User: The target is a TonB C-terminal domain-containing protein from Flavobacteriales, possibly just one domain of it, and the binder is an antibody Fv.

Target: MKNLTLLFILCSFFACAQETNTSELKEESPIVYLPKETDVMPVFDGCVLYPTVQENVNCFSAQMNNKFIEIFNSKFDHTKLPKGVVKITYVIGKEGKLKEIKGQGAEELIPYALEVFDEINKDIIYQPAIKNGIPVDVKFSMPFRLQ

Starting design: VH: EVQLVESGGGLIQPGGSLRLSCVVSGFTVSDYRMSWIRQAPGKGLEWVSVIGRAGAKFYADSVKGRFTISRDSSQNTLYLQMNSLRAEDTAVYYCARGRSGFDAWGQGTLVTVSS VL: DIQMTQSPSPLSASVGDRVTITCQASQDISKYLNWYQQKPGKAPKLLIHDASKLQAGVPSRFSGSGSGTDFTFTISSLQPEDIATYYCQQDFKYPYTFGGGTKVEIK

This is the structural model for those sequences.
Amino acid sequence: MKNLTLLFILCSFFACAQETNTSELKEESPIVYLPKETDVMPVFDGCVLYPTVQENVNCFSAQMNNKFIEIFNSKFDHTKLPKGVVKITYVIGKEGKLKEIKGQGAEELIPYALEVFDEINKDIIYQPAIKNGIPVDVKFSMPFRLQ
Amino acid sequence: EVQLVESGGGLIQPGGSLRLSCVVSGFTVSDYRMSWIRQAPGKGLEWVSVIGRAGAKFYADSVKGRFTISRDSSQNTLYLQMNSLRAEDTAVYYCARGRSGFDAWGQGTLVTVSS
Amino acid sequence: DIQMTQSPSPLSASVGDRVTITCQASQDISKYLNWYQQKPGKAPKLLIHDASKLQAGVPSRFSGSGSGTDFTFTISSLQPEDIATYYCQQDFKYPYTFGGGTKVEIK
Repeated sequence: MKNLTLLFILCSFFACAQETNTSELKEESPIVYLPKETDVMPVFDGCVLYPTVQENVNCFSAQMNNKFIEIFNSKFDHTKLPKGVVKITYVIGKEGKLKEIKGQGAEELIPYALEVFDEINKDIIYQPAIKNGIPVDVKFSMPFRLQ
Repeated sequence: EVQLVESGGGLIQPGGSLRLSCVVSGFTVSDYRMSWIRQAPGKGLEWVSVIGRAGAKFYADSVKGRFTISRDSSQNTLYLQMNSLRAEDTAVYYCARGRSGFDAWGQGTLVTVSS
Repeated sequence: DIQMTQSPSPLSASVGDRVTITCQASQDISKYLNWYQQKPGKAPKLLIHDASKLQAGVPSRFSGSGSGTDFTFTISSLQPEDIATYYCQQDFKYPYTFGGGTKVEIK
């Protein structure tokens, strides 16, 4: 039995929620962008820069999710953990470093999800997002479900 | 210059409590994974606890429920609250930094639990 | 818990000898294996991380190899300042665990 993978349903919800929240929360926009609001978004290991924002988001999400599942299964026995959902939110800063990493959801799973996320990203310096030729902060959301 | 300095060790009776401190300099305590490792006199090393950059905490089974790791970024200090101390908790306690190996260590502080 | 079995202990060798210490994990830990040197009265010092990556400032006579369950630490030519106890440690899964240590002495 495999661990629950991140579902495309959450990817759809993420996209819808981002658009709605961005439209209603203009006061937050000048500091941190969504990927679709940038001219160039960061690229995850295993991806190239594709012509469309949606292709780049899809590759980033798929590669991050695959790595997350790989590391989670290698470090933890999922049969000894409670079931639930954790949403990890984070910012890739204009200097290429992760910041503002937070977990929300099943409290008992949050430490495990954050540990895996930190392992994936421990030595990564990203190419930052670019907006109008300037490096900017960009925020991401990654749901994790253990079933 | 990276430095870690432990304090708060001492002699205590079984059932007592101590709080260890580790003041760090040359880096911000919350930017790194921080651990406590202990060494009983004449014995090997035992990992005790860790706090990750995002605040996730893990403990060795031998201390779970009795010890609490924490940090205060404004004072650049790592803590270990040790409750319900036992004779087998007697050790030098080190704070250490890192995730792919502990690449910086303090000098250690001795905790002796004896009646 | 992942048990780390270290051998030999103790170890006596002459200056200039090649010294080899082995570390065996009770389960596959990939390359998540570190080596430390500890001199009496001092904190441990990280020599090698990720099984084979030499820490900056560590002399090239120190090396590590292995993956999975079997790991080797080597001092290619033992020097007098290498008298210490050496520990392996896995950081694959919590709780992180150390080997029992190998005290290296000069004959």

What is the site like?

Advisor: It is mostly helical, with acidic E115, D118 and E119, hydrophobic I101, P111, Y112 and L114, and nearby S74, K75 and K122. Numbering is sequential along each chain; H: marks the heavy chain, L: the light, and target residues have no prefix. All structures and binding effects here are computed, not measured.

User: What comes of R to I at position H:53, F to Y at L:92 and K to G at L:93?

Advisor: This design ranks far worse than the start, which remains the current lead. H:R53 in CDR-H2 has a salt bridge to D118 that isoleucine cannot make, while L:F92 and L:K93 in CDR-L3 rest against S74 and K75. No reliable pose emerges, so lost charge pairing is only one possible cause.

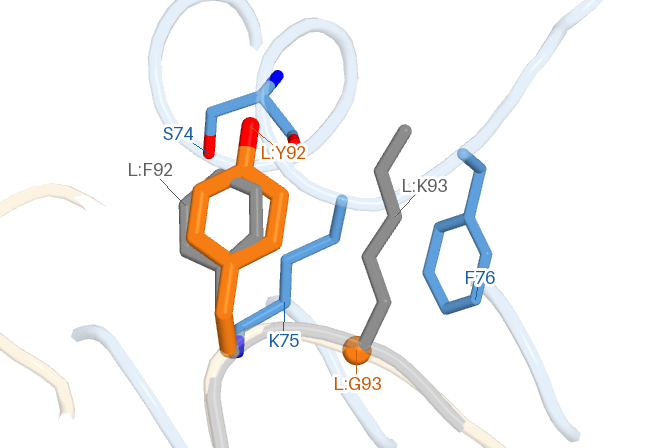
F to Y at L:92 and K to G at L:93 near S74, K75 and F76, with old side chains gray, new ones orange and target residues blue. The close-ups each come from a single predicted structure, whose polar contacts are dashed; the text follows the consensus of the predictions, so the two can differ.

User: And Y to D at position L:32 with K to T at L:93?

Advisor: It is a far poorer predicted binder, so the start stays. L:Y32 in CDR-L1 lies against E119 and hydrogen bonds to it. Aspartate there might repel E119, and threonine shortens the side chain touching K75, but the pose is too uncertain to check either idea.

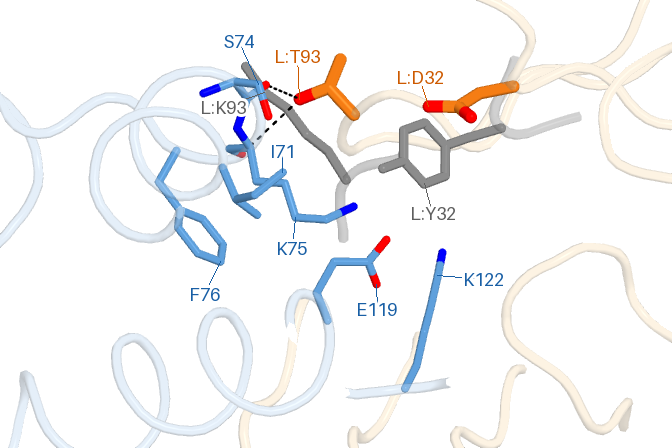
Y to D at L:32 and K to T at L:93, with S74, K75, E119 and K122.

User: What about A to Y at position H:54, A to F at H:56 and S to Y at H:100?

Advisor: Together they are expected to enhance affinity greatly, and this becomes the current lead. H:Y54 keeps alanine's contacts with I101 and L114 and adds D118. H:F56 extends from P111 alone to F76, Y112 and E115. In CDR-H3, H:Y100 trades serine's hydrogen bond with K122 for one with D123 and leans on both residues. The rings probably bury surface that small side chains leave exposed, though no single mutation can be credited.

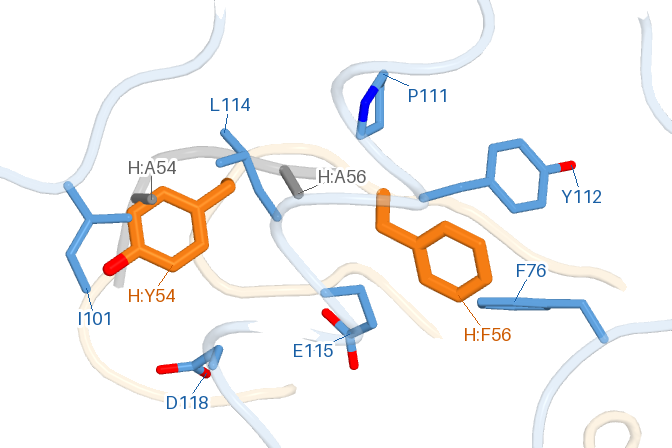
A to Y at H:54 and A to F at H:56, with F76, I101, P111, Y112, L114, E115 and D118.

User: How do R to T at position H:33, G to V at H:52 and F to R at H:56 fare?

Advisor: They underperform badly in silico and are dropped. Threonine cannot keep the salt bridges from H:R33, in CDR-H1, to E115 and E119. Valine adds bulk where glycine just grazes E115, and arginine replaces the ring on P111 and Y112 with a charge. Without a dependable pose, any of these could be responsible.

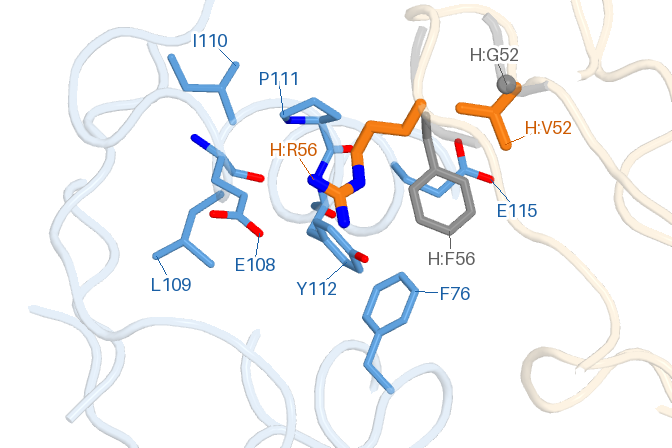
G to V at H:52 and F to R at H:56, near F76, P111, Y112 and E115.

User: What happens with F to Y at position H:56 and R to S at H:99?

Advisor: The pair ranks better and becomes the current lead. The pose shifts: H:Y56 leaves F76 and Y112, keeps P111 and E115, and gains L114 and D118, hydrogen bonding to the latter. H:Y54 now reaches F117 too. H:S99 loses arginine's backbone hydrogen bond to K122 and has no lasting contact, so the new hydroxyl at H:56 looks the likelier contributor.

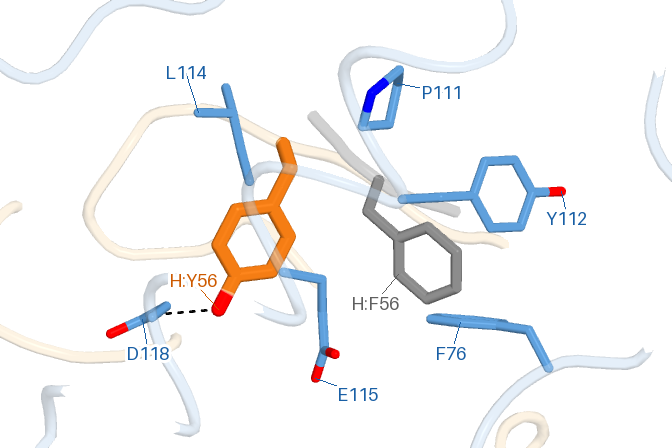
F to Y at H:56, with F76, P111, Y112, L114, E115 and D118.

User: And Y to F at position H:56 with K to L at H:57?

Advisor: That is expected to reduce affinity, so neither is kept. H:F56 returns to F76 and Y112 without the D118 bond, and H:Y54 loses I101 and F117. H:L57 makes a backbone hydrogen bond to Y112, where lysine only brushed P111, but that apparently does not compensate.

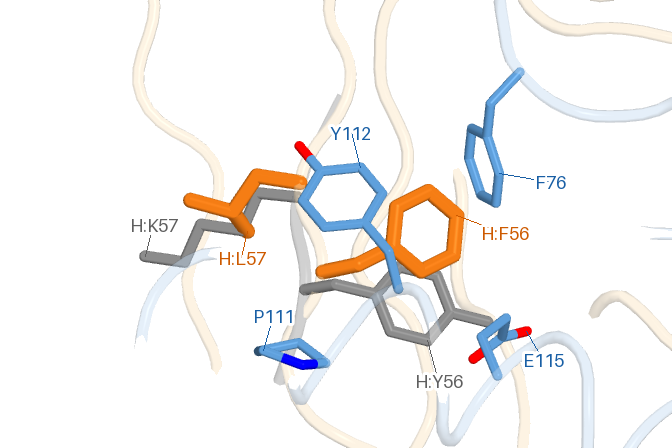
Y to F at H:56 and K to L at H:57, with F76, P111, Y112 and E115.

User: What does K to G at position L:93 do alone?

Advisor: It ranks worse, and lysine stays. L:K93 lies against K75, which glycine scarcely reaches, although L:F92 regains contact with S74. Since both lysines are positive, the benefit presumably comes from packing or from steadying the loop.

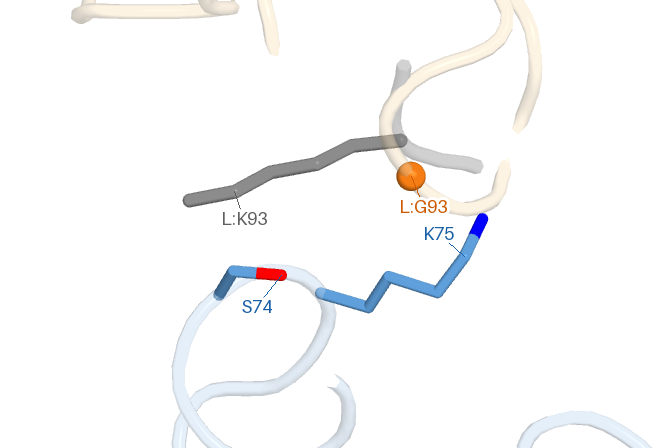
K to G at L:93, beside S74 and K75.

User: And Y to F at position H:56 alone?

Advisor: This is a poorer predicted binder, and tyrosine is retained. Removing just the hydroxyl loses the D118 bond and shifts the pose, with the ring moving from L114 to F76 and Y112, and H:Y54 leaving F117. That suggests the hydroxyl helps set how the whole loop sits.

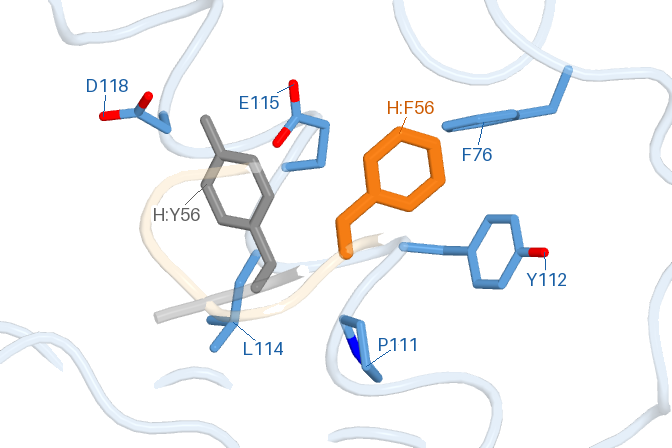
Y to F at H:56, among F76, P111, Y112, L114, E115 and D118.

User: What about S to H at position H:99 and F to H at L:92?

Advisor: This design outperforms the current lead in silico and replaces it. Where serine had no stable partner, H:H99 rests on K122, bonds to it through the backbone and hydrogen bonds to D123. L:H92 swaps a backbone bond with K75 for packing against S74 and a hydrogen bond to that residue's backbone. Histidine's polar ring may suit these polar edges, but the two effects are not separated.

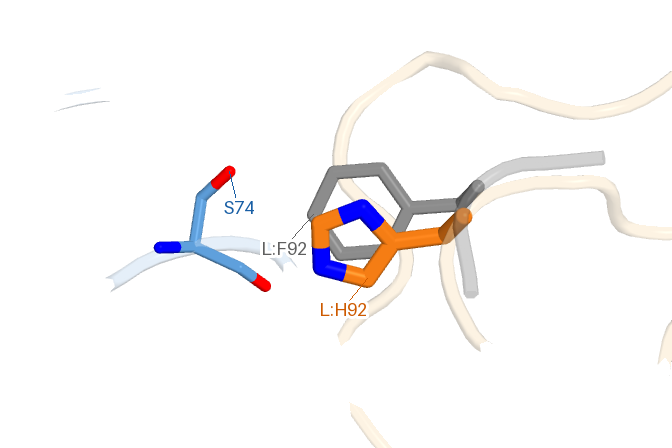
F to H at L:92, next to S74.

User: How about G to H at position H:52, Y to K at H:56 and H to N at H:99?

Advisor: The design ranks far worse, with no trustworthy pose, and is set aside. Histidine may crowd the spot where glycine skims D118, lysine gives up the ring on P111 and L114, and asparagine may not reproduce the K122 and D123 contacts.

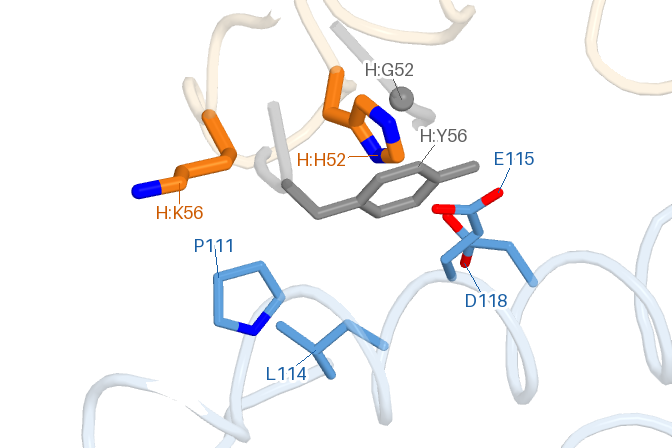
G to H at H:52 and Y to K at H:56, with P111, L114, E115 and D118.

User: And R to F at position H:33, Y to V at H:54 and D to N at L:91?

Advisor: Predicted affinity falls sharply, so the current lead stands. H:R33 here forms salt bridges with E115, D118 and E119, which phenylalanine cannot do. Valine offers less surface to I101, L114 and F117, and L:D91, only just touching K75, loses its charge. With the pose unresolved, these explanations are tentative.

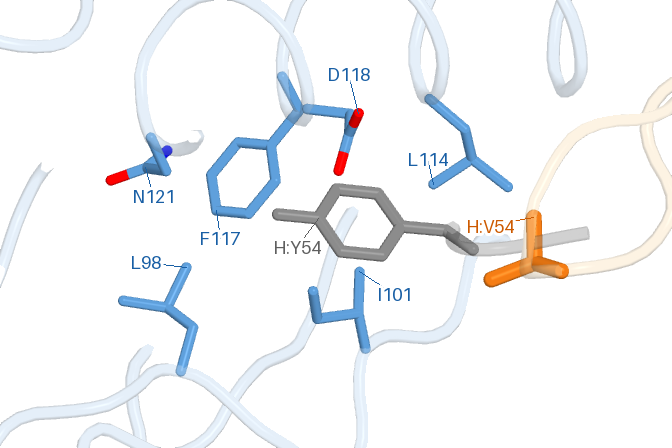
Y to V at H:54, near I101, L114, F117 and D118.

User: What does H to L at position L:92 do?

Advisor: It gives a better predicted binder, which becomes the current lead. Leucine still sits against S74, and a bond from its backbone to K75 replaces histidine's hydrogen bond to S74. A polar side chain thus seems unnecessary here. Phenylalanine can make the same contacts, though, so they do not fully explain the gain.

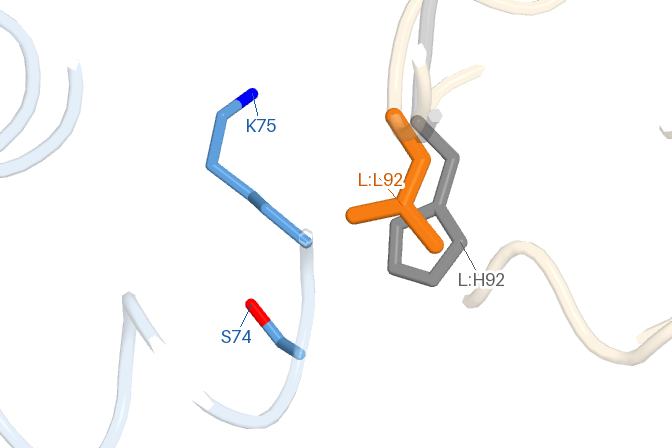
H to L at L:92, beside S74 and K75.

User: What of R to E at position H:53 with K to W at H:57?

Advisor: They underperform by a wide margin in silico and are discarded. Glutamate turns the salt bridge with D118 into a likely repulsion, while tryptophan adds bulk at a position that hardly meets P111. No convincing pose is available to tell the effects apart.

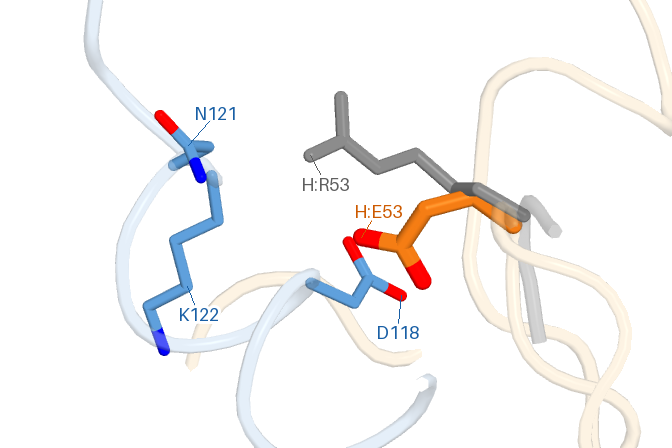
R to E at H:53, with D118, N121 and K122.

User: And Y to A at position H:56 with K to S at L:93?

Advisor: This design ranks far worse, leaving the current lead unchanged. H:A56 touches only P111, losing L114, E115 and D118, and H:R33 loses its hydrogen bond to the E115 backbone. L:S93 still contacts K75, so the missing tyrosine is the likelier cause.

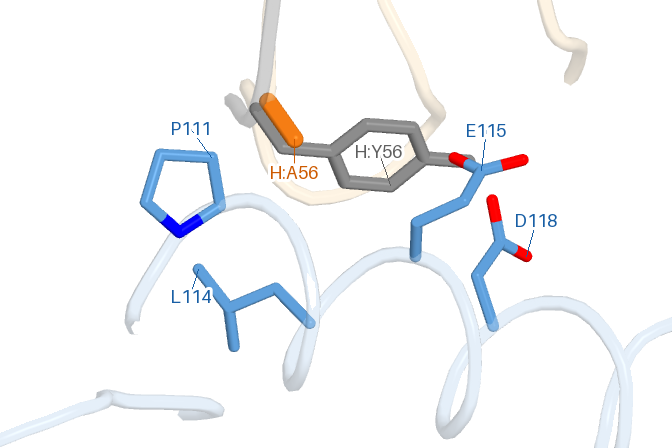
Y to A at H:56, with P111, L114, E115 and D118.

User: Which design is best overall?

Advisor: The one carrying H:Y54, H:Y56, H:H99, H:Y100 and L:L92. It ranks far better than the start and has a confidently predicted interface.

Its sequence: VH: EVQLVESGGGLIQPGGSLRLSCVVSGFTVSDYRMSWIRQAPGKGLEWVSVIGRYGYKFYADSVKGRFTISRDSSQNTLYLQMNSLRAEDTAVYYCARGHYGFDAWGQGTLVTVSS VL: DIQMTQSPSPLSASVGDRVTITCQASQDISKYLNWYQQKPGKAPKLLIHDASKLQAGVPSRFSGSGSGTDFTFTISSLQPEDIATYYCQQDLKYPYTFGGGTKVEIK

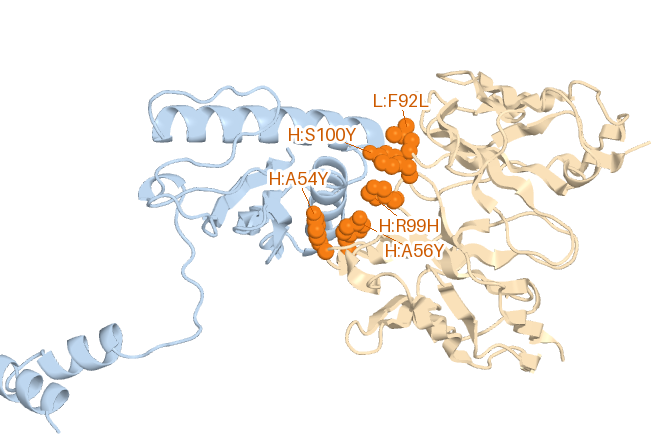
The whole final complex, with the target pale blue, the binder pale orange and side chains that differ from the start as orange spheres.

User: What does this target want from a binder?

Advisor: The predictions favor arginines at H:33 and H:53 facing the acidic E115, D118 and E119, with aromatic rings beside them. H:Y54 covers I101, L114 and F117, H:F58 covers F76, P111 and Y112, and H:56 does best with tyrosine, which both packs and bonds to D118. Polar rings at H:99 and H:100 engage K122 and D123. In the light chain, leucine at L:92 and lysine at L:93 fit S74 and K75, while L:Y94 hydrogen bonds to E115.

The predictions disfavor phenylalanine in place of H:Y56 and glycine at L:93, each tested alone. Replacing either arginine, enlarging H:G52, shrinking H:Y54 or H:Y56, putting a positive charge at H:56 or placing an acid at L:32 also looks best avoided, though that evidence comes only from combined mutations.